A phenylalanine at the end of a helix, just ahead of a short alanine-proline-serine loop, was the most distinctive residue of the site addressed here. It belonged to the Nitrosopumilus output domain-containing protein of a Thermoprotei archaeon, and the sequence used may represent one domain of that protein. All structures and outcomes described here were computed, and none was tested at the bench.

The target sequence: MSEKRELVRNFLKEVLSEVFAPSFYVVLEYHTSKMLGEDFADCLMRDPRKAYEIMTKVLNSEYTVHILDSLVSRHLESLGIDIKDSIMKLKEGDNKLIILAAEKYFKLRRRK

The starting design, a 70-residue minibinder: MSEEERRRRLIERLVEELYEAHDAFEKALVRVLKAQGKSSEEIDEELERDRRRFREAIREFVEEIRRRRQ

Folding the sequences together gives this model.
Amino acid sequence: MSEKRELVRNFLKEVLSEVFAPSFYVVLEYHTSKMLGEDFADCLMRDPRKAYEIMTKVLNSEYTVHILDSLVSRHLESLGIDIKDSIMKLKEGDNKLIILAAEKYFKLRRRK
Amino acid sequence: MSEEERRRRLIERLVEELYEAHDAFEKALVRVLKAQGKSSEEIDEELERDRRRFREAIREFVEEIRRRRQ
Repeated sequence: MSEKRELVRNFLKEVLSEVFAPSFYVVLEYHTSKMLGEDFADCLMRDPRKAYEIMTKVLNSEYTVHILDSLVSRHLESLGIDIKDSIMKLKEGDNKLIILAAEKYFKLRRRK
Repeated sequence: MSEEERRRRLIERLVEELYEAHDAFEKALVRVLKAQGKSSEEIDEELERDRRRFREAIREFVEEIRRRRQ
């Protein structure tokens, strides 16, 4: 199901740009391609723990990834999406919350 | 130490950690942009754009934390 992958990819591109830096997703893609030969969204869907590890390498600490998770959660809350820990669940091998967040994020963007 | 002072110091530490992470991120970004064949001018423009957005994101983060009560 590539539709969910594309939702997650575009969600991360927009939200990480908003809460951290516009080029953050580009750096994730570079590291994922170099380490695994696949794109970051594919990695996240197939192996959420590995996607978490890549994020940790880019941000240079798990503490900073936890802060990033808080920024994402607060951004979602400001949009009326009550989902927390979507990034930290990746450490546990669980991508369900981030998929749900992406689905809700784009459902809101389609409203008038 | 008061609750307000404790919160202020926590925010300062979080901001410092975020700037350190962004410095590490910038080094990685420079490597990516060089691998893509970008000129020095293009790299500088990308870095400045990321820094501006990052500063704004930090400002929004701090403002939101201050609105929340502990």

That phenylalanine was the target's F20, and the binder met it with residues from two helices: H22 and F25 from the first, F54 from the second. The first helix also ran past the target's Y63, T64 and I67 at one end and V27 and Y30 at the other. The second followed the target's E18 to S23 stretch and reached L71, R74 and E77. Each trial mutated the running best and was compared with it, and mutated positions always refer to the binder.

Trial 1 changed A to G at position 21, in the first helix, and predicted binding to the target rose sharply. The alanine had rested against the target's T64, whereas glycine only grazed F20, L59 and T64. Nearby, the backbone of binder E17 gained a hydrogen bond to T64, its side chain reached the target's I67, and binder L18 reached L71, although binder L14 left Y63. Glycine usually costs a helix some stability, but here removing a methyl group probably let the helix settle closer to the target. This design became the running best.

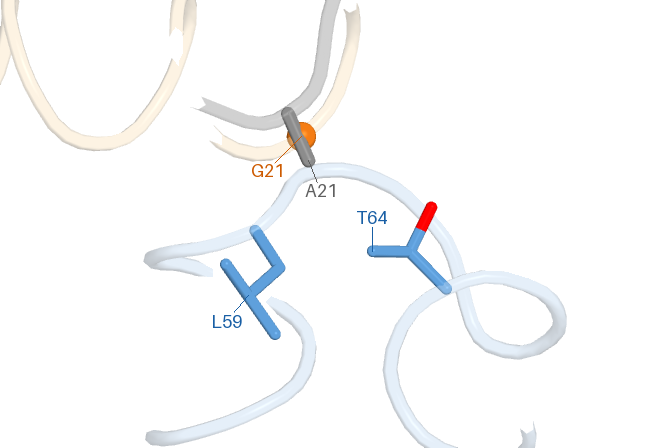
A to G at position 21 beside the target's L59 and T64, with the old side chain in gray, the new one in orange and target residues in blue. Each close-up shows one of several predicted models, with close polar atoms joined by dashes; only those that persist from model to model count as bonds in the text.

Trial 2 combined L to V at position 18 with F to W at position 61, and the modelled interface bound far worse. The leucine had touched the target's I67 and L71, while the shorter valine touched T64 and I67. On the second helix, tryptophan traded the phenylalanine's contacts with L71 and R74 for one with I67. Neither residue now covered the target's hydrophobic L71, and the new hydrogen bond to T64 was gone. Either mutation could have been responsible, and both were dropped.

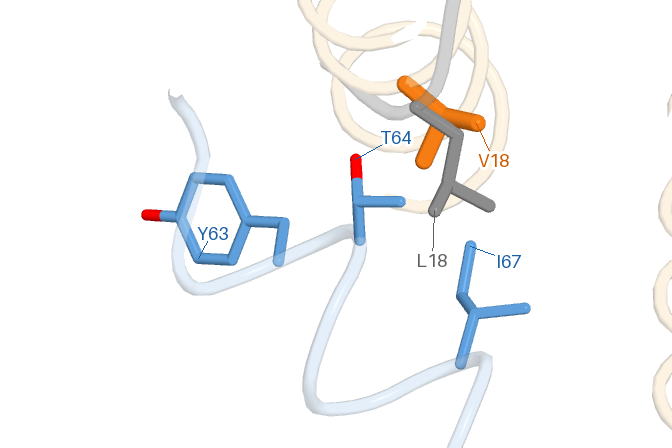
L to V at position 18 near the target's Y63, T64 and I67, with the old binder laid onto the new pose.

Trial 3, E to N at position 17 with A to S at position 28, was a predicted winner for binding. Asparagine kept the contact with the target's Y63 and the backbone hydrogen bond to T64, but no longer reached I67. Farther along the first helix, serine sat against the target's V27 and H31, which alanine had only brushed, and its hydroxyl hydrogen-bonded to H31. Binder F25 also gained a main-chain hydrogen bond with the target's V58, and binder R53 bonded to the backbone of the target's E18. The credit could not be divided, and both mutations were carried forward.

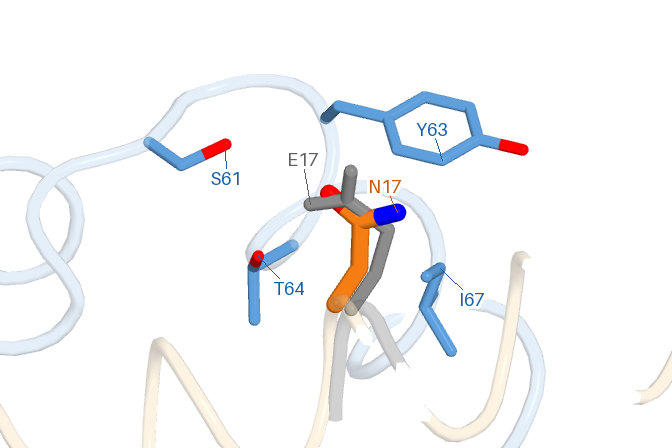
E to N at position 17 with the target's S61, Y63, T64 and I67.

In trial 4, given N to F at position 17, predicted binding stayed about level. The ring lay against the target's Y63 and added a contact with I67. The hydrogen bond to T64 survived, as suited a bond made by the binder's backbone. The position appeared tolerant of very different side chains, and asparagine was retained.

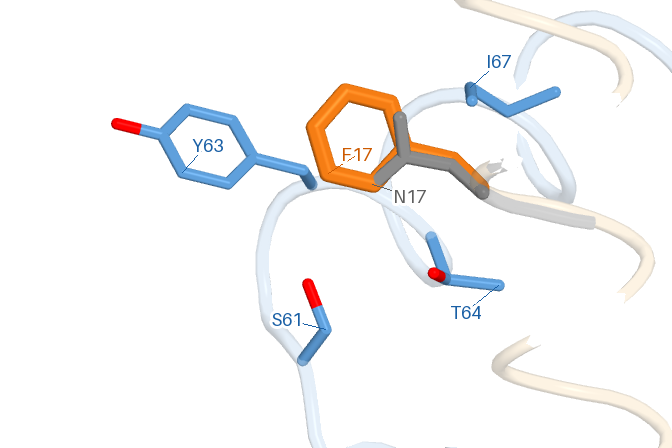
N to F at position 17 with the target's S61, Y63, T64 and I67.

Trial 5 changed F to L at position 25, S to N at position 28 and V to T at position 32, and the variant was predicted to bind far worse. The phenylalanine had spanned the target's F20, A21, S23, F24, V27 and V58. Leucine kept only F20, F24 and V27, and lost the main-chain bond to V58. Asparagine preserved the bond to the target's H31 and added one to the V58 backbone, while threonine kept Y30 but let go of V27. Thinner hydrophobic packing plausibly outweighed the added hydrogen bond, though no mutation was isolated. None was kept.

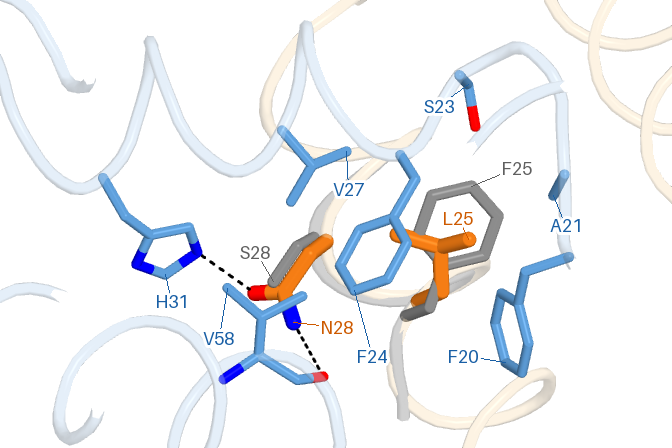
F to L at position 25 and S to N at position 28 among the target's F20, F24, V27, H31 and V58.

Trial 6, A to W at position 57, was a heavy loser for predicted binding. This alanine in the second helix had touched the target's V19. Tryptophan instead spread over S17, E18, F20 and A21 and hydrogen-bonded to the E18 backbone. Meanwhile binder R53 lost its own bond to that backbone, binder D50 loosened against the target's S23, and binder S28 left V27. The bulky ring seemed to have won its contacts at the expense of its neighbors, and alanine stayed.

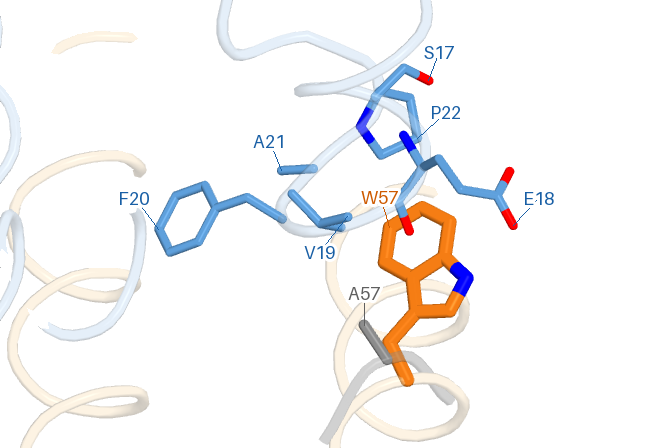
A to W at position 57 against the target's S17 to P22 stretch.

Trial 7 changed D to M at position 50, R to E at position 53 and E to Q at position 64, and computed binding dropped steeply. The aspartate had hydrogen-bonded to both the side chain and the backbone of the target's S23, whereas methionine merely touched P22. Glutamate gave up the arginine's salt bridge and hydrogen bond to the target's E18, putting a negative charge where a positive one had fitted. Glutamine lost a salt bridge to the target's R74. With so much of the second helix's polar anchoring removed together, no single cause could be named, and the set was discarded.

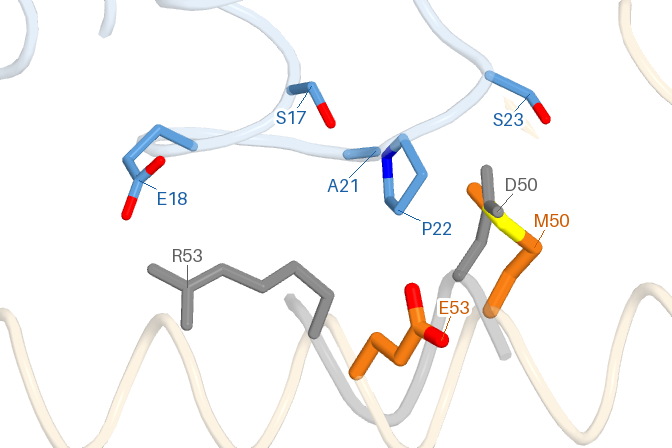
D to M at position 50 and R to E at position 53 near the target's E18, A21, P22 and S23.

For trial 8, A to Q at position 57, the interface was expected to bind worse. Glutamine touched the target's V19, just as alanine had, and its amide found no hydrogen-bonding partner on the target. The contacts did little to explain the loss, although confining an unpaired polar group may have carried a cost. The running best was unchanged.

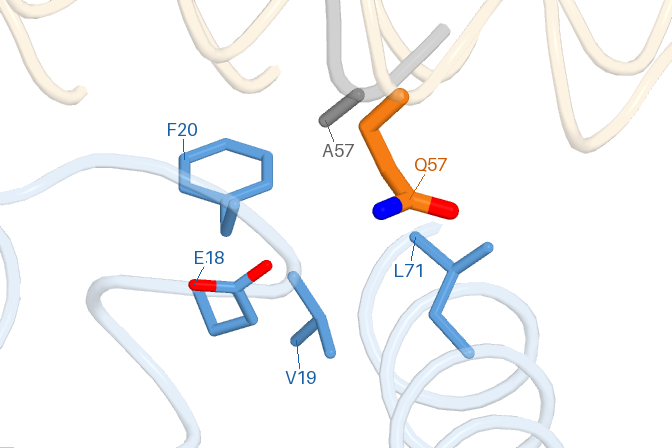
A to Q at position 57 with the target's E18, V19, F20 and L71.

Trial 9 brought together H to V at position 22, L to Q at position 29 and R to F at position 53, and the prediction made it a loser by a wide margin. The binder could not be placed reliably, so no new contacts could be read. Previously, the histidine had met the target's F20, the leucine had covered S23 and V27, and the arginine had paired with E18. The mutations thus removed a ring, a hydrophobic side chain and a complementary charge at once, and all were rejected.

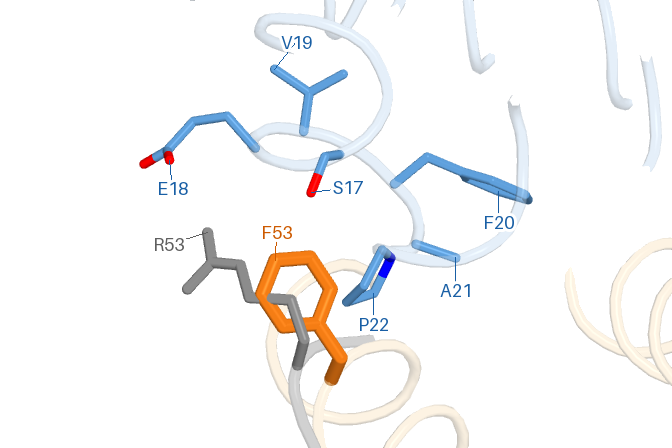
R to F at position 53 with the target's S17 to P22 stretch.

With R to F at position 31 and F to Y at position 54 in trial 10, modelled binding fell a long way. The new phenylalanine settled against the target's Y30, which arginine had only skimmed, but the tyrosine nearly lost touch with F20. Binder F25 also lost its bond to the target's V58, and binder S28 and V32 both came away from V27. A hydroxyl may have been unwelcome in the hydrophobic cluster around the target's F20, but position 31 could have contributed too. Neither mutation was adopted.

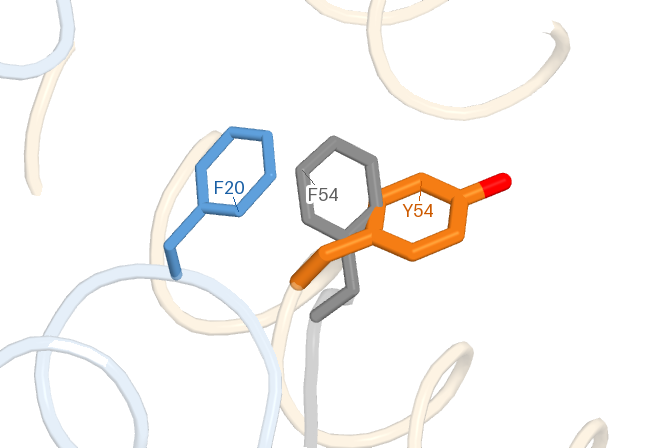
F to Y at position 54 beside the target's F20.

Trial 11 paired G to D at position 21 with F to L at position 25, and the variant bound far worse in the prediction. No trustworthy binding arrangement emerged. The glycine had lain close to the target's F20, V58, L59 and T64, a tight and largely nonpolar spot likely to suit a carboxylate poorly. Leucine again removed the ring that had reached across the center of the site. Both mutations were set aside.

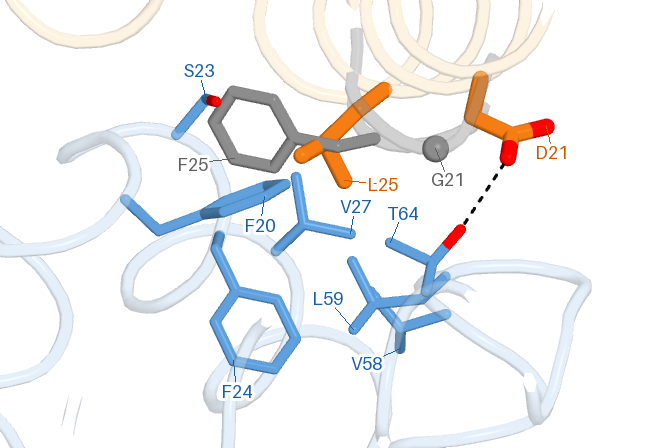
F to L at position 25 and G to D at position 21 with the target's F20, F24, V27, V58, L59 and T64.

Trial 12 changed G to A at position 21, S to A at position 28 and D to N at position 50, and counted as a major predicted loser. The restored methyl at position 21 pressed on the target's F20 and T64, and the binder's backbone bonds to T64 and V58 disappeared. Alanine at position 28 could not bond to the target's H31, whereas asparagine at position 50 kept the hydrogen bonds to S23. In light of trial 1, the return of alanine at position 21 was the likeliest cause, though perhaps not the only one. The running best stood.

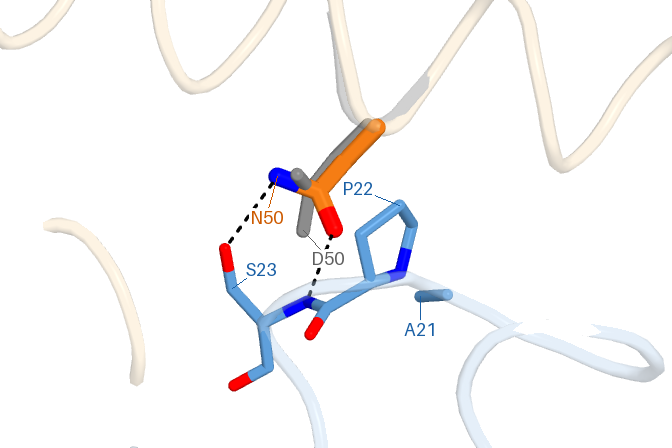
D to N at position 50 beside the target's A21, P22 and S23.

In trial 13, R to Q at position 53 with E to K at position 56 left predicted binding essentially where it was. Glutamine kept the hydrogen bond to the backbone of the target's E18 and the contact with P22, but could not form the salt bridge. Lysine, one helical turn along at a position previously without a steady contact, paired with E18 instead. This suggested that the positive charge could be supplied from either position. The pair was not carried forward.

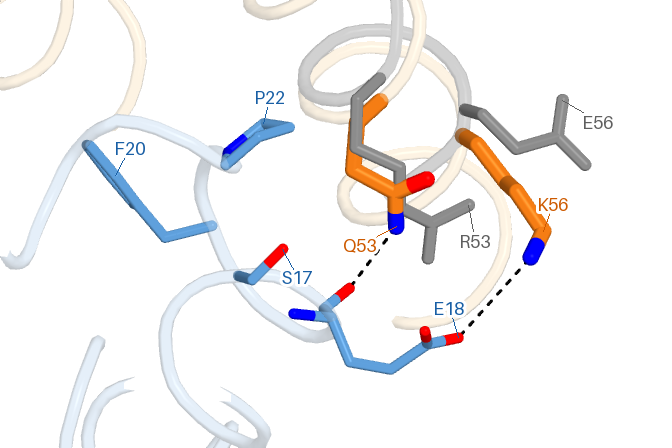
R to Q at position 53 and E to K at position 56 near the target's S17, E18, F20 and P22.

For trial 14, S to R at position 28, the computed interface bound much as before. Arginine gave up the hydrogen bond to the target's H31 but stayed against V27, reached K57 and V58, and bonded to the K57 backbone. Binder A35 also regained a contact with the target's Y30. One polar attachment had apparently substituted for another, and serine remained.

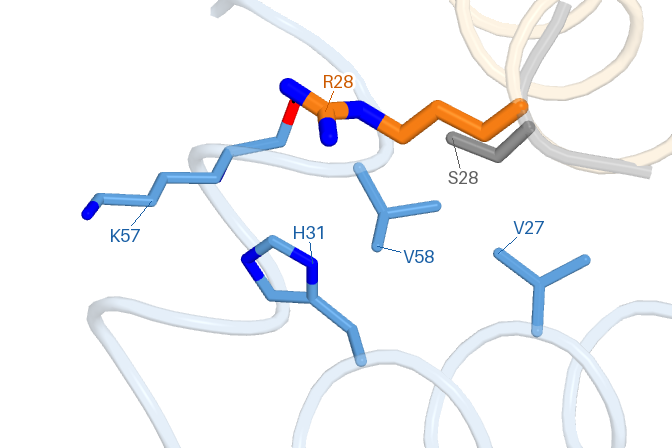
S to R at position 28 with the target's V27, H31, K57 and V58.

Trial 15 made L to V at position 18 on its own, and it was a severe loser for predicted binding. Valine still touched the target's I67, and little changed elsewhere beyond binder S28 slipping from V27, so the contacts did not account for the size of the loss. Valine is shorter than leucine and less favorable in a helix, and either property may have mattered. The result suggested that this mutation alone could have explained trial 2. Leucine was kept.

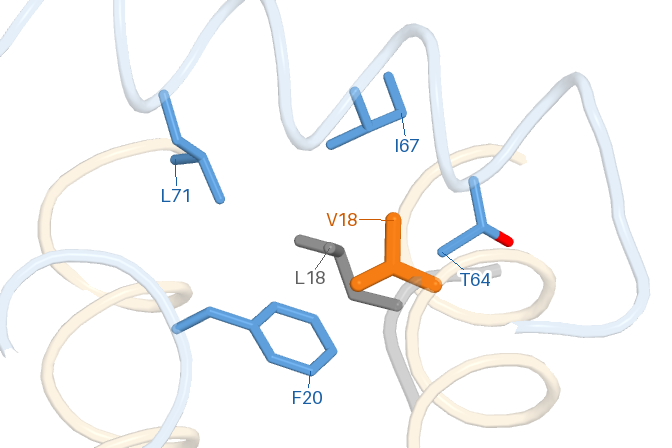
L to V at position 18 with the target's F20, T64, I67 and L71.

Given V to Q at position 32 in trial 16, expected binding dropped greatly. Valine had lain against the target's V27 and Y30. Glutamine made no lasting contact, and the binder adopted a different pose. A compact nonpolar side chain here probably helped hold the end of the first helix in place, so valine was retained.

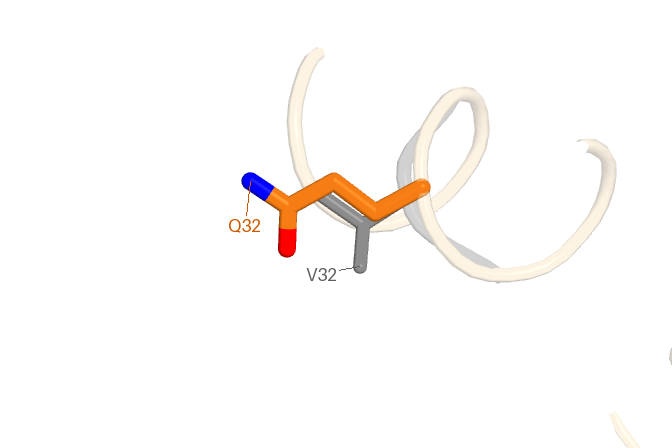
V to Q at position 32, with the old binder laid onto the new pose and no target residue near enough to be drawn.

Trial 17 changed H to Y at position 22, R to K at position 53 and A to N at position 57, and the resulting interface was predicted to bind better. Tyrosine kept a ring against the target's F20. Lysine preserved the salt bridge to the target's E18 and the contact with P22, though not the bond to the E18 backbone. Asparagine stayed against the target's V19 and hydrogen-bonded to the backbones of E18, V19 and F20. Its short amide seemed to fit this helix end as the longer glutamine and bulky tryptophan had not. The gain belonged to the three mutations jointly, and all were kept.

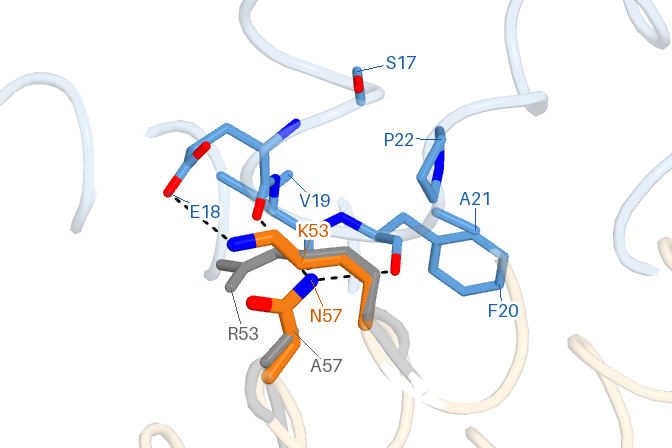
R to K at position 53 and A to N at position 57 along the target's S17 to P22 stretch.

The design from trial 17 was the best overall, with a confidently modelled interface and far better predicted binding than the start. It differed from the start in carrying N17, G21, Y22, S28, K53 and N57.

The final sequence: MSEEERRRRLIERLVENLYEGYDAFEKSLVRVLKAQGKSSEEIDEELERDRRKFRENIREFVEEIRRRRQ

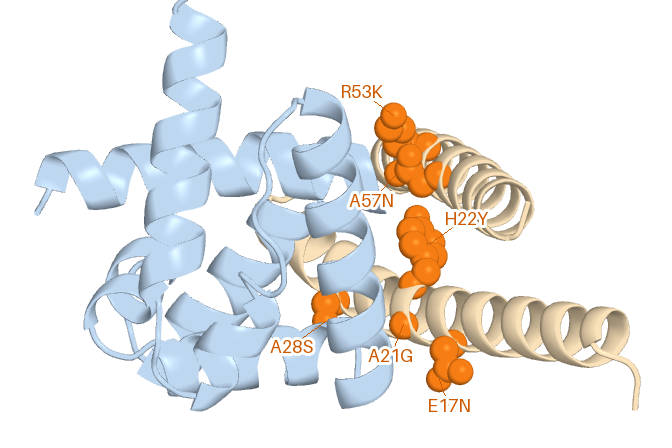
The whole final complex, with the target in pale blue, the binder in pale orange and the side chains that differ from the start as orange spheres.

For this target, the predictions favored a hydrophobic center with room for the first helix to approach closely. That meant glycine at binder position 21 and rings at positions 22, 25 and 54 around the target's F20. On the flanks they favored binder L18 against the target's I67, with binder F61 covering L71, and binder L29 and V32 over the target's V27 and Y30. The second helix did best with well-matched polar groups: aspartate at position 50 for the target's S23, a positive charge at position 53 or 56 for its E18, and asparagine at position 57 for the backbone from E18 to F20. Positions 17 and 28 allowed more freedom.

The single mutations that the predictions argued against were alanine in place of glycine at position 21, valine at 18, glutamine at 32, and tryptophan or glutamine at 57. Aspartate at 21, leucine at 25, tyrosine at 54 and removal of the polar anchors at 50, 53 and 64 also looked worth avoiding, although these were seen only in combination. Throughout, the predictions favored side chains that fitted without disturbing their neighbors over those that simply touched more of the target.